Scientist: How does a small helical binder cover exposed hydrophobic side chains while satisfying the polar loop backbone beside them? That is the problem at this site on Spiroplasma dihydrofolate reductase.

The target is: MIYLIWAMTKAGVIANNQTLPWNIKEEMKYFQSLTQSKTILMGSKTLLSIGKPLNNRHNIVITSDPKKYQNFASEYCIITSDLTNIIKTYTKNPNNELWVIGGANIYQQTFLSADYLYVSIIKEDYPGNLKFPITDFSDFKEIKKTEYQEFTAYVYQRKE

The starting minibinder, of 66 residues, is: GFEAFFERLMSQVEDVSPEFKEDFREVLADAYDILLEEAGGDEDSEEMLEAAIALAKNYYRFMYNQ

The two are predicted to dock like this:
Amino acid sequence: MIYLIWAMTKAGVIANNQTLPWNIKEEMKYFQSLTQSKTILMGSKTLLSIGKPLNNRHNIVITSDPKKYQNFASEYCIITSDLTNIIKTYTKNPNNELWVIGGANIYQQTFLSADYLYVSIIKEDYPGNLKFPITDFSDFKEIKKTEYQEFTAYVYQRKE
Amino acid sequence: GFEAFFERLMSQVEDVSPEFKEDFREVLADAYDILLEEAGGDEDSEEMLEAAIALAKNYYRFMYNQ
Repeated sequence: MIYLIWAMTKAGVIANNQTLPWNIKEEMKYFQSLTQSKTILMGSKTLLSIGKPLNNRHNIVITSDPKKYQNFASEYCIITSDLTNIIKTYTKNPNNELWVIGGANIYQQTFLSADYLYVSIIKEDYPGNLKFPITDFSDFKEIKKTEYQEFTAYVYQRKE
Repeated sequence: GFEAFFERLMSQVEDVSPEFKEDFREVLADAYDILLEEAGGDEDSEEMLEAAIALAKNYYRFMYNQ
């Protein structure tokens, strides 16, 4: 099963100059609780913007130049150019979860294969120069909505 | 070099605990060559400094927001 997880403003902003525009501890805890002990997938720009692979997770980093990022490789972090094979491994396997954490290019390349969307809508308007790359969610239905003080957490499931 | 760049960066990031500074030193060291290459090899550029500041903010939010 393939899961996309992200947070955005109502206007769709996900970043400003490679930085999260907001600092919301409860949303970060929500993200960590969902992804901890899972396999996460990210692009190399996302890896570089965070500074290291996330702890207590299996990290997969997609890049066209794996040699450039080998200093981040470990038993808990693989660096690969083969996104197609990763998608194939997780699409037909309901007992294996792949959590896509960004960035925009990786969301774009994985969206058609996504089974679930975990979307945090930040209540305050923050400016930014990067928006979530997909605007058409008509293939998905809302299955859960949870209110938090500074954000609303939505879960969507792909329609049959 | 890296040491001079790191000290300059830390002087521009306010209210940094000694614990964060030591932790972040290794994080920046691991990313330094990639950030420098993306900045055209110019460690004194605004692009290099802005990327390193963004990295410090993101790293703090992902690792120290507990």

Colleague: All the structures and binding outcomes here are a model's predictions, not measurements. Substitutions are always in the binder, and each design is built on the running best and compared with it.

Scientist: What does L55→H + R61→F do in helix 3?

Colleague: Predicted affinity falls sharply. Originally, L55 lightly touches target residues L48 to G51, and R61 hydrogen-bonds to the target's L20 backbone. Phenylalanine cannot make that bond, but the model finds no reliable placement, so the cause is uncertain.

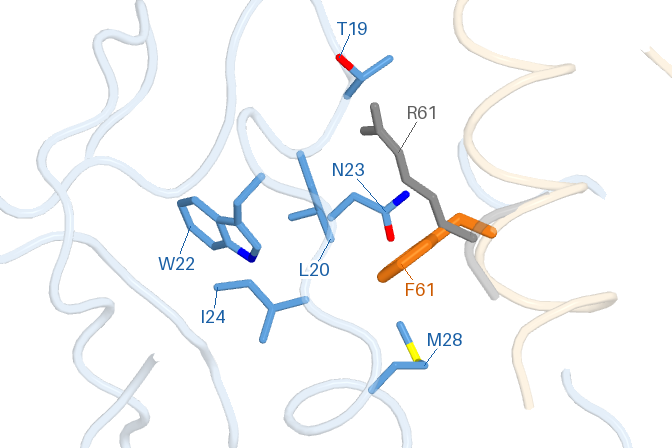
R61→F near target L20, N23 and M28, with the old side chain gray, the new one orange and target residues blue. Here and below, any dashes link polar atoms that lie close in one sampled model; the text goes by what most predictions agree on, which may be fewer bonds.

Scientist: And L55→A + N58→L, in the same helix?

Colleague: That is expected to reduce affinity. A55 no longer reaches target I50. L58 rests against target L20, S49 and I50, but lacks asparagine's hydrogen bonds to the Q18 and S49 backbone. The added packing may not repay those losses.

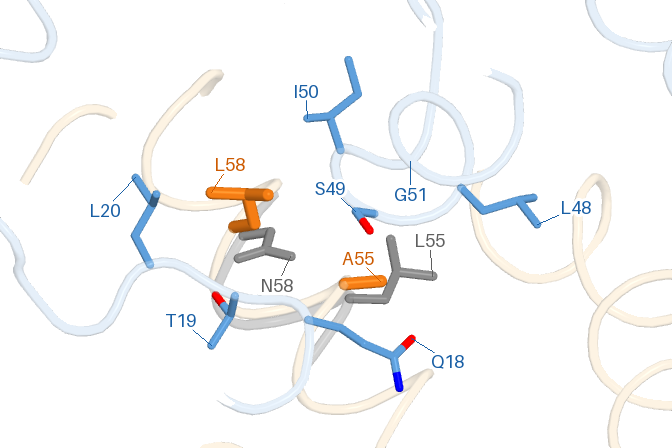
L55→A + N58→L beside target Q18, L20, S49 and I50.

Scientist: What about D30→P + R61→Y?

Colleague: Binding is less likely, by the model. Y61 trades the bond to target L20 for one to the I24 backbone, and lies against L20, N23 and M28. In helix 2, P30 loses a backbone hydrogen bond to target N71. Proline may distort that helix, though its effect isn't isolated.

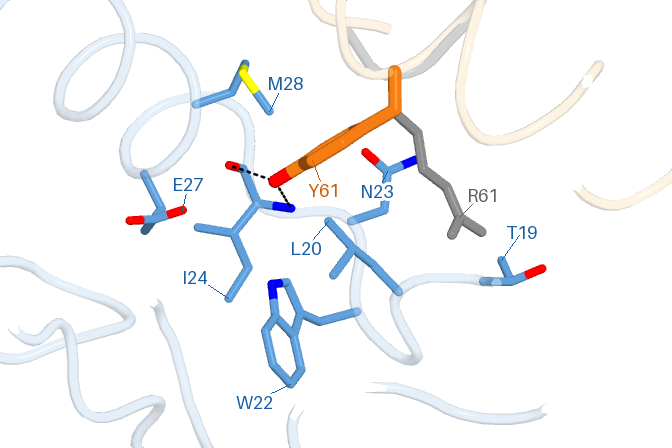
R61→Y among target L20, N23, I24 and M28.

Scientist: How does K57→T + N58→Q + F62→N fare in helix 3?

Colleague: Predicted affinity drops steeply. T57 leaves target T19, Q58 bonds to the target backbone at L20 instead of Q18 and S49, and N62 only grazes target M28 and I50, which phenylalanine covers. A polar amide probably suits that hydrophobic patch poorly.

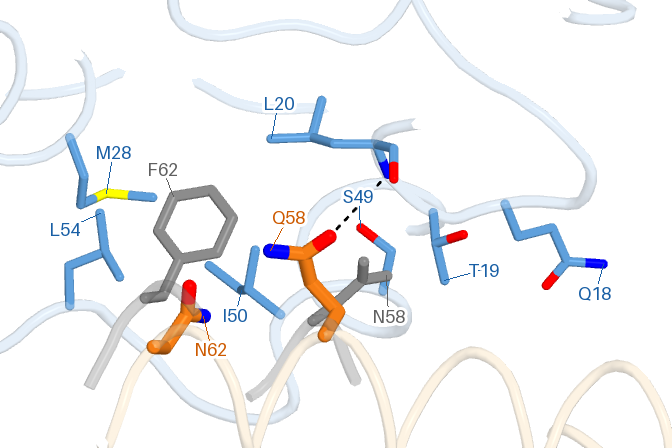
N58→Q + F62→N near target Q18, L20, M28 and I50.

Scientist: And E38→R + Y59→D?

Colleague: The model makes binding far less likely and settles on no clear arrangement. Beforehand, E38 in helix 2 forms a salt bridge with target K68, and Y59 in helix 3 leans on target K52. Charge repulsion and lost aromatic packing are both plausible causes.

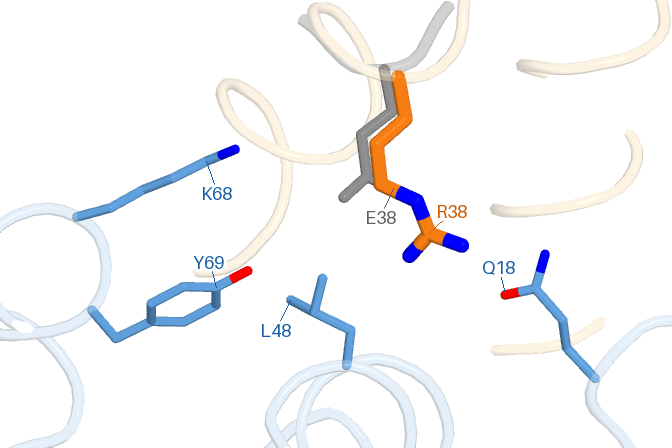
E38→R near target L48, K68 and Y69.

Scientist: What happens with A31→S + R61→Y + M63→V?

Colleague: Predicted affinity rises, making this the running best. Y61 again covers target L20, N23 and M28 and bonds to the I24 backbone, while binder L55 settles against target I50. S31 in helix 2 and V63 in helix 3 touch the target only lightly. Tyrosine seems to suit this mixed surface, which casts suspicion on the earlier proline, but the credit remains shared.

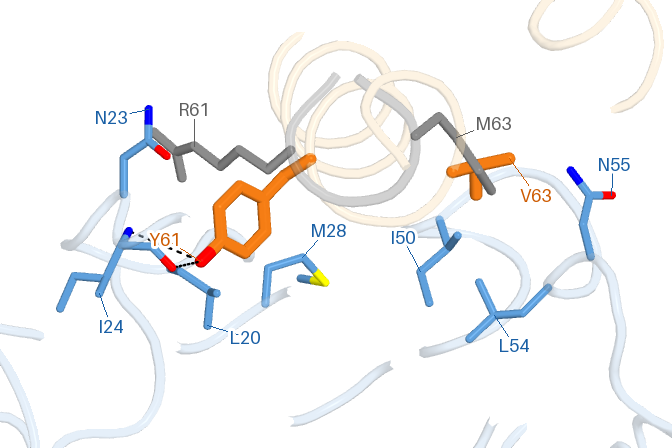
R61→Y + M63→V with target L20, I24, M28 and I50.

Scientist: What of D30→R + A54→S + K57→H?

Colleague: Together they are expected to reduce affinity. R30 adds packing against target F72, S54 in helix 3 hydrogen-bonds to target T19 and the N17 backbone, and H57 stays on T19. However, binder E37 loses its salt bridge to target K68, and N58 its packing against T19. These mixed changes don't clearly explain the result.

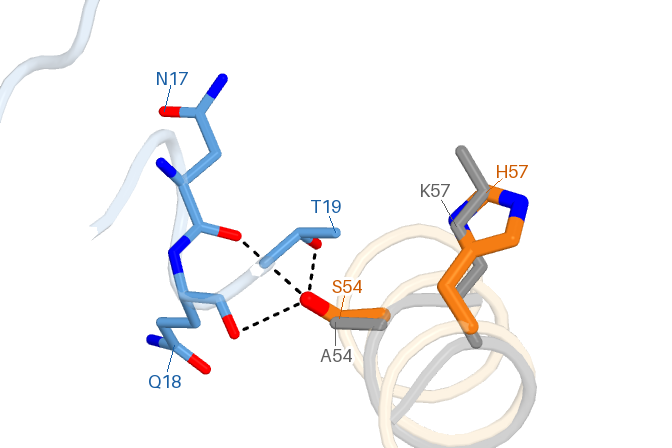
A54→S + K57→H beside target N17, Q18 and T19.

Scientist: And A54→S + F62→V?

Colleague: This design is more likely to bind, by the model, and becomes the running best. Where alanine simply rests on target Q18, serine's hydroxyl allows bonds to N17 and T19. V62 gives up target L20 but still covers M28 and I50, and binder N58 gains a bond to the L20 backbone. The pair may seat helix 3 more snugly.

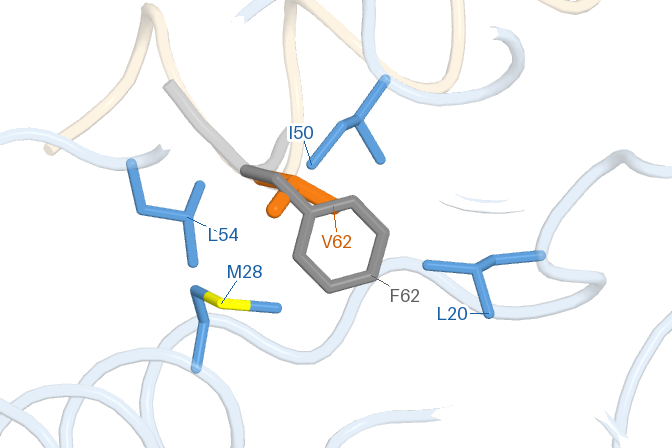
F62→V among target L20, M28, I50 and L54.

Scientist: How about S31→D + L35→V + K57→R?

Colleague: A large fall in affinity is predicted. In helix 2, the shorter V35 loses target L48, and D31 meets target F72 while binder D30 loses both N71 and F72. R57 still lies against target T19. Less hydrophobic cover and a charge beside an aromatic ring may both hurt.

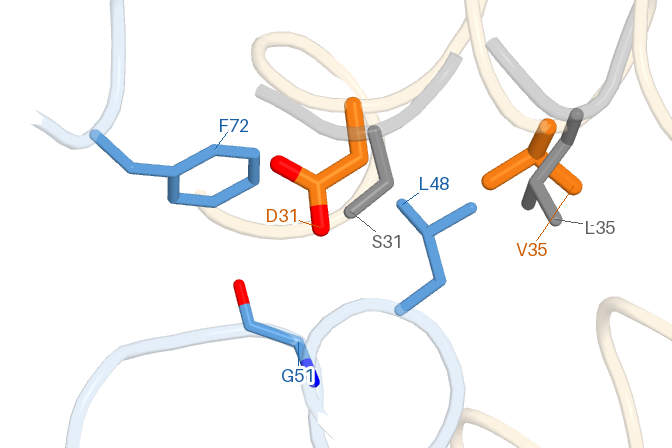
S31→D + L35→V near target L48, G51 and F72.

Scientist: What does L35→Y + N58→E give?

Colleague: It is expected to reduce affinity greatly. Y35 keeps contact with target L48 and adds a bond to its backbone. But E58 retains only the target L20 bond, losing those to Q18 and S49, and binder S54 loses its bonds too. A carboxylate cannot donate to backbone carbonyls as asparagine can, which probably matters here.

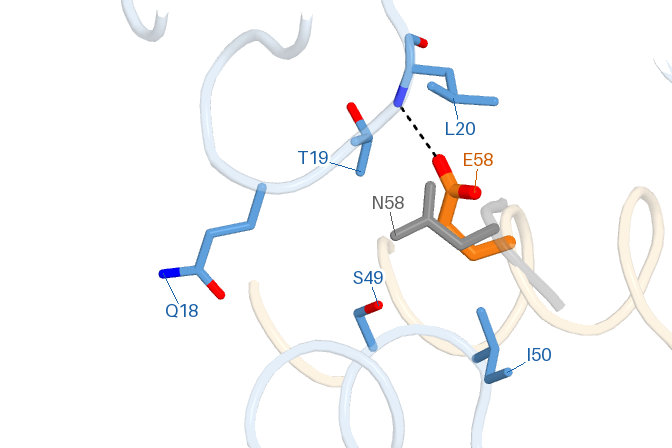
N58→E beside target Q18, T19, L20 and S49.

Scientist: And L55→E + V62→S + Q66→N?

Colleague: Binding becomes far less likely, by the model, with no dependable complex to inspect. In the running best, L55 and V62 cover target I50, V62 also covers M28, and the binder's terminal Q66 meets target Q32. Making those hydrophobic contacts polar is a plausible cause.

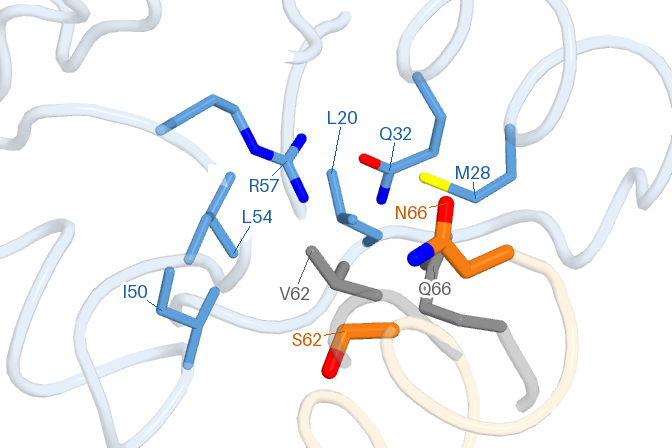
V62→S + Q66→N, laid onto the earlier design's pose, near target M28, Q32 and I50.

Scientist: What about L55→V + Y59→E + Q66→D?

Colleague: Predicted affinity falls a long way, and the binder's position is uncertain. The substitutions alter side chains resting on target I50, K52 and Q32. As with aspartate earlier, an acid at 59 may be a poor replacement for the ring, despite the nearby lysine.

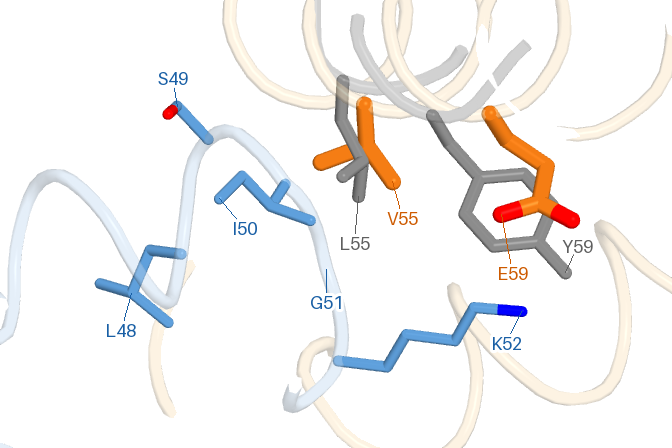
L55→V + Y59→E near target I50, G51 and K52.

Scientist: How does E37→D + E38→H + Y61→F fare?

Colleague: A large reduction in affinity is expected. In helix 2, D37 keeps the salt bridge to target K68, while H38 replaces its bridge with a hydrogen bond. F61 retains most of the ring packing but has no hydroxyl for the target's I24 backbone. Either loss could contribute.

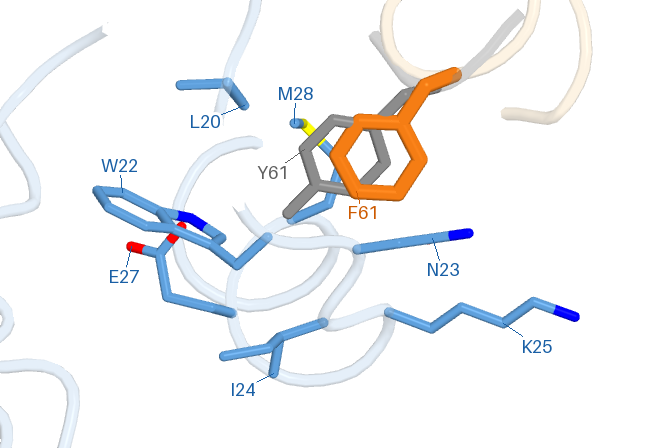
Y61→F among target L20, W22, N23, I24 and M28.

Scientist: And D30→R + K57→H + Y60→R?

Colleague: These are expected to enhance affinity, and all carry forward. H57 keeps lysine's contact with target T19 and adds a bond to the L20 backbone. R30 preserves the contacts with target N71 and F72, while position 60 in helix 3 loses a faint touch on target N23. R30 and H57 also appear in an earlier, less favored design, so the surrounding sequence or R60 may make the difference.

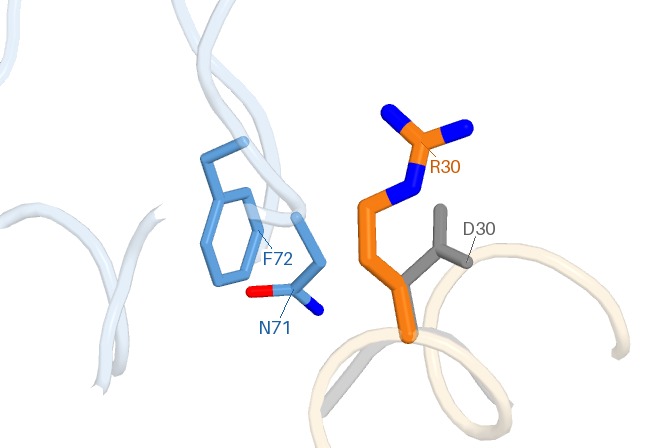
D30→R beside target N71 and F72.

Scientist: What happens with E37→D + A51→Q?

Colleague: Predicted affinity is about level, so the running best stands. D37 turns what is now a light contact with target K68 into a salt bridge, with no evident net benefit. Q51 in helix 3 only brushes target Q18, as alanine does.

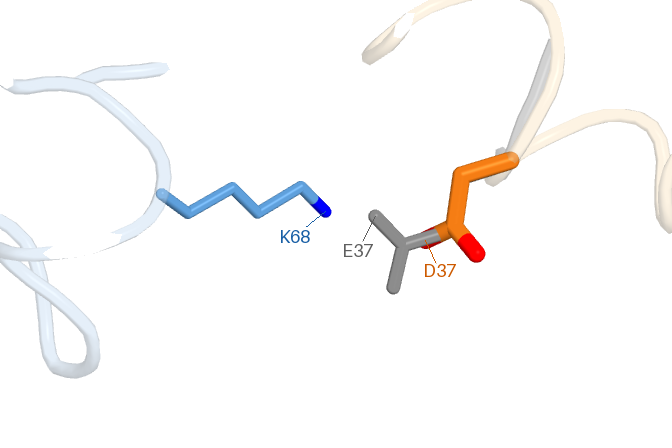
E37→D beside target K68.

Scientist: And E37→H + L55→Y?

Colleague: By the model, this design is much less likely to bind, and it cannot be placed reliably. E37 only skims target K68, whereas L55 sits against target I50, so crowding by the larger tyrosine is a reasonable guess.

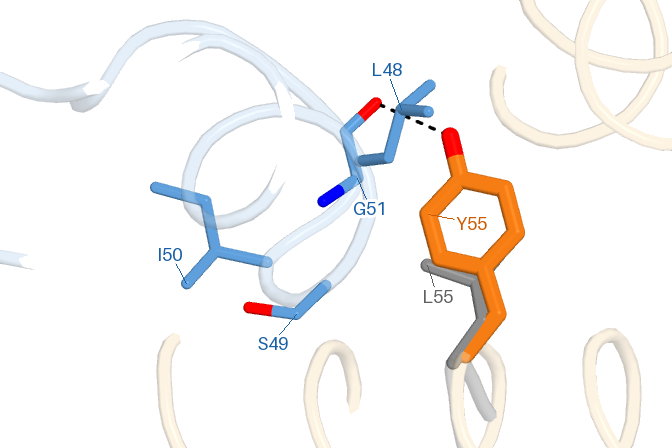
L55→Y near target L48, S49, I50 and G51.

Scientist: Which design is best overall?

Colleague: The one carrying D30→R + A31→S + A54→S + K57→H + Y60→R + R61→Y + F62→V + M63→V. Its predicted affinity is far above the start's, and the model is confident of its interface.

Its sequence is: GFEAFFERLMSQVEDVSPEFKEDFREVLARSYDILLEEAGGDEDSEEMLEAAISLAHNYRYVVYNQ

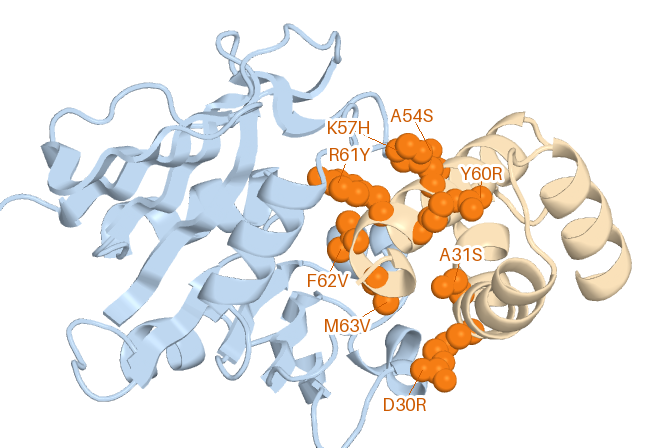
The final complex, with the target pale blue, the binder pale orange and side chains that differ from the start as orange spheres.

Scientist: So what does this target want from a binder?

Colleague: The substitutions come in groups, so individual preferences are inferences. On helix 3, the predictions favor hydrophobic cover for the target's M28 and I50 patch, from leucine at 55, tyrosine at 59 and valine at 62. They also favor hydrogen-bond partners for the target's loops and exposed backbone: serine at 54, histidine at 57, asparagine at 58, and tyrosine at 61, which supplies both ring and hydroxyl. On helix 2, they favor keeping I34 and L35 near target L48, and glutamate at 38 facing target K68.

They disfavor designs that replace L55 or N58, put acids at 31 or 59, make 62 polar, remove the negative charge at 38 or the hydroxyl at 61, or place proline at 30.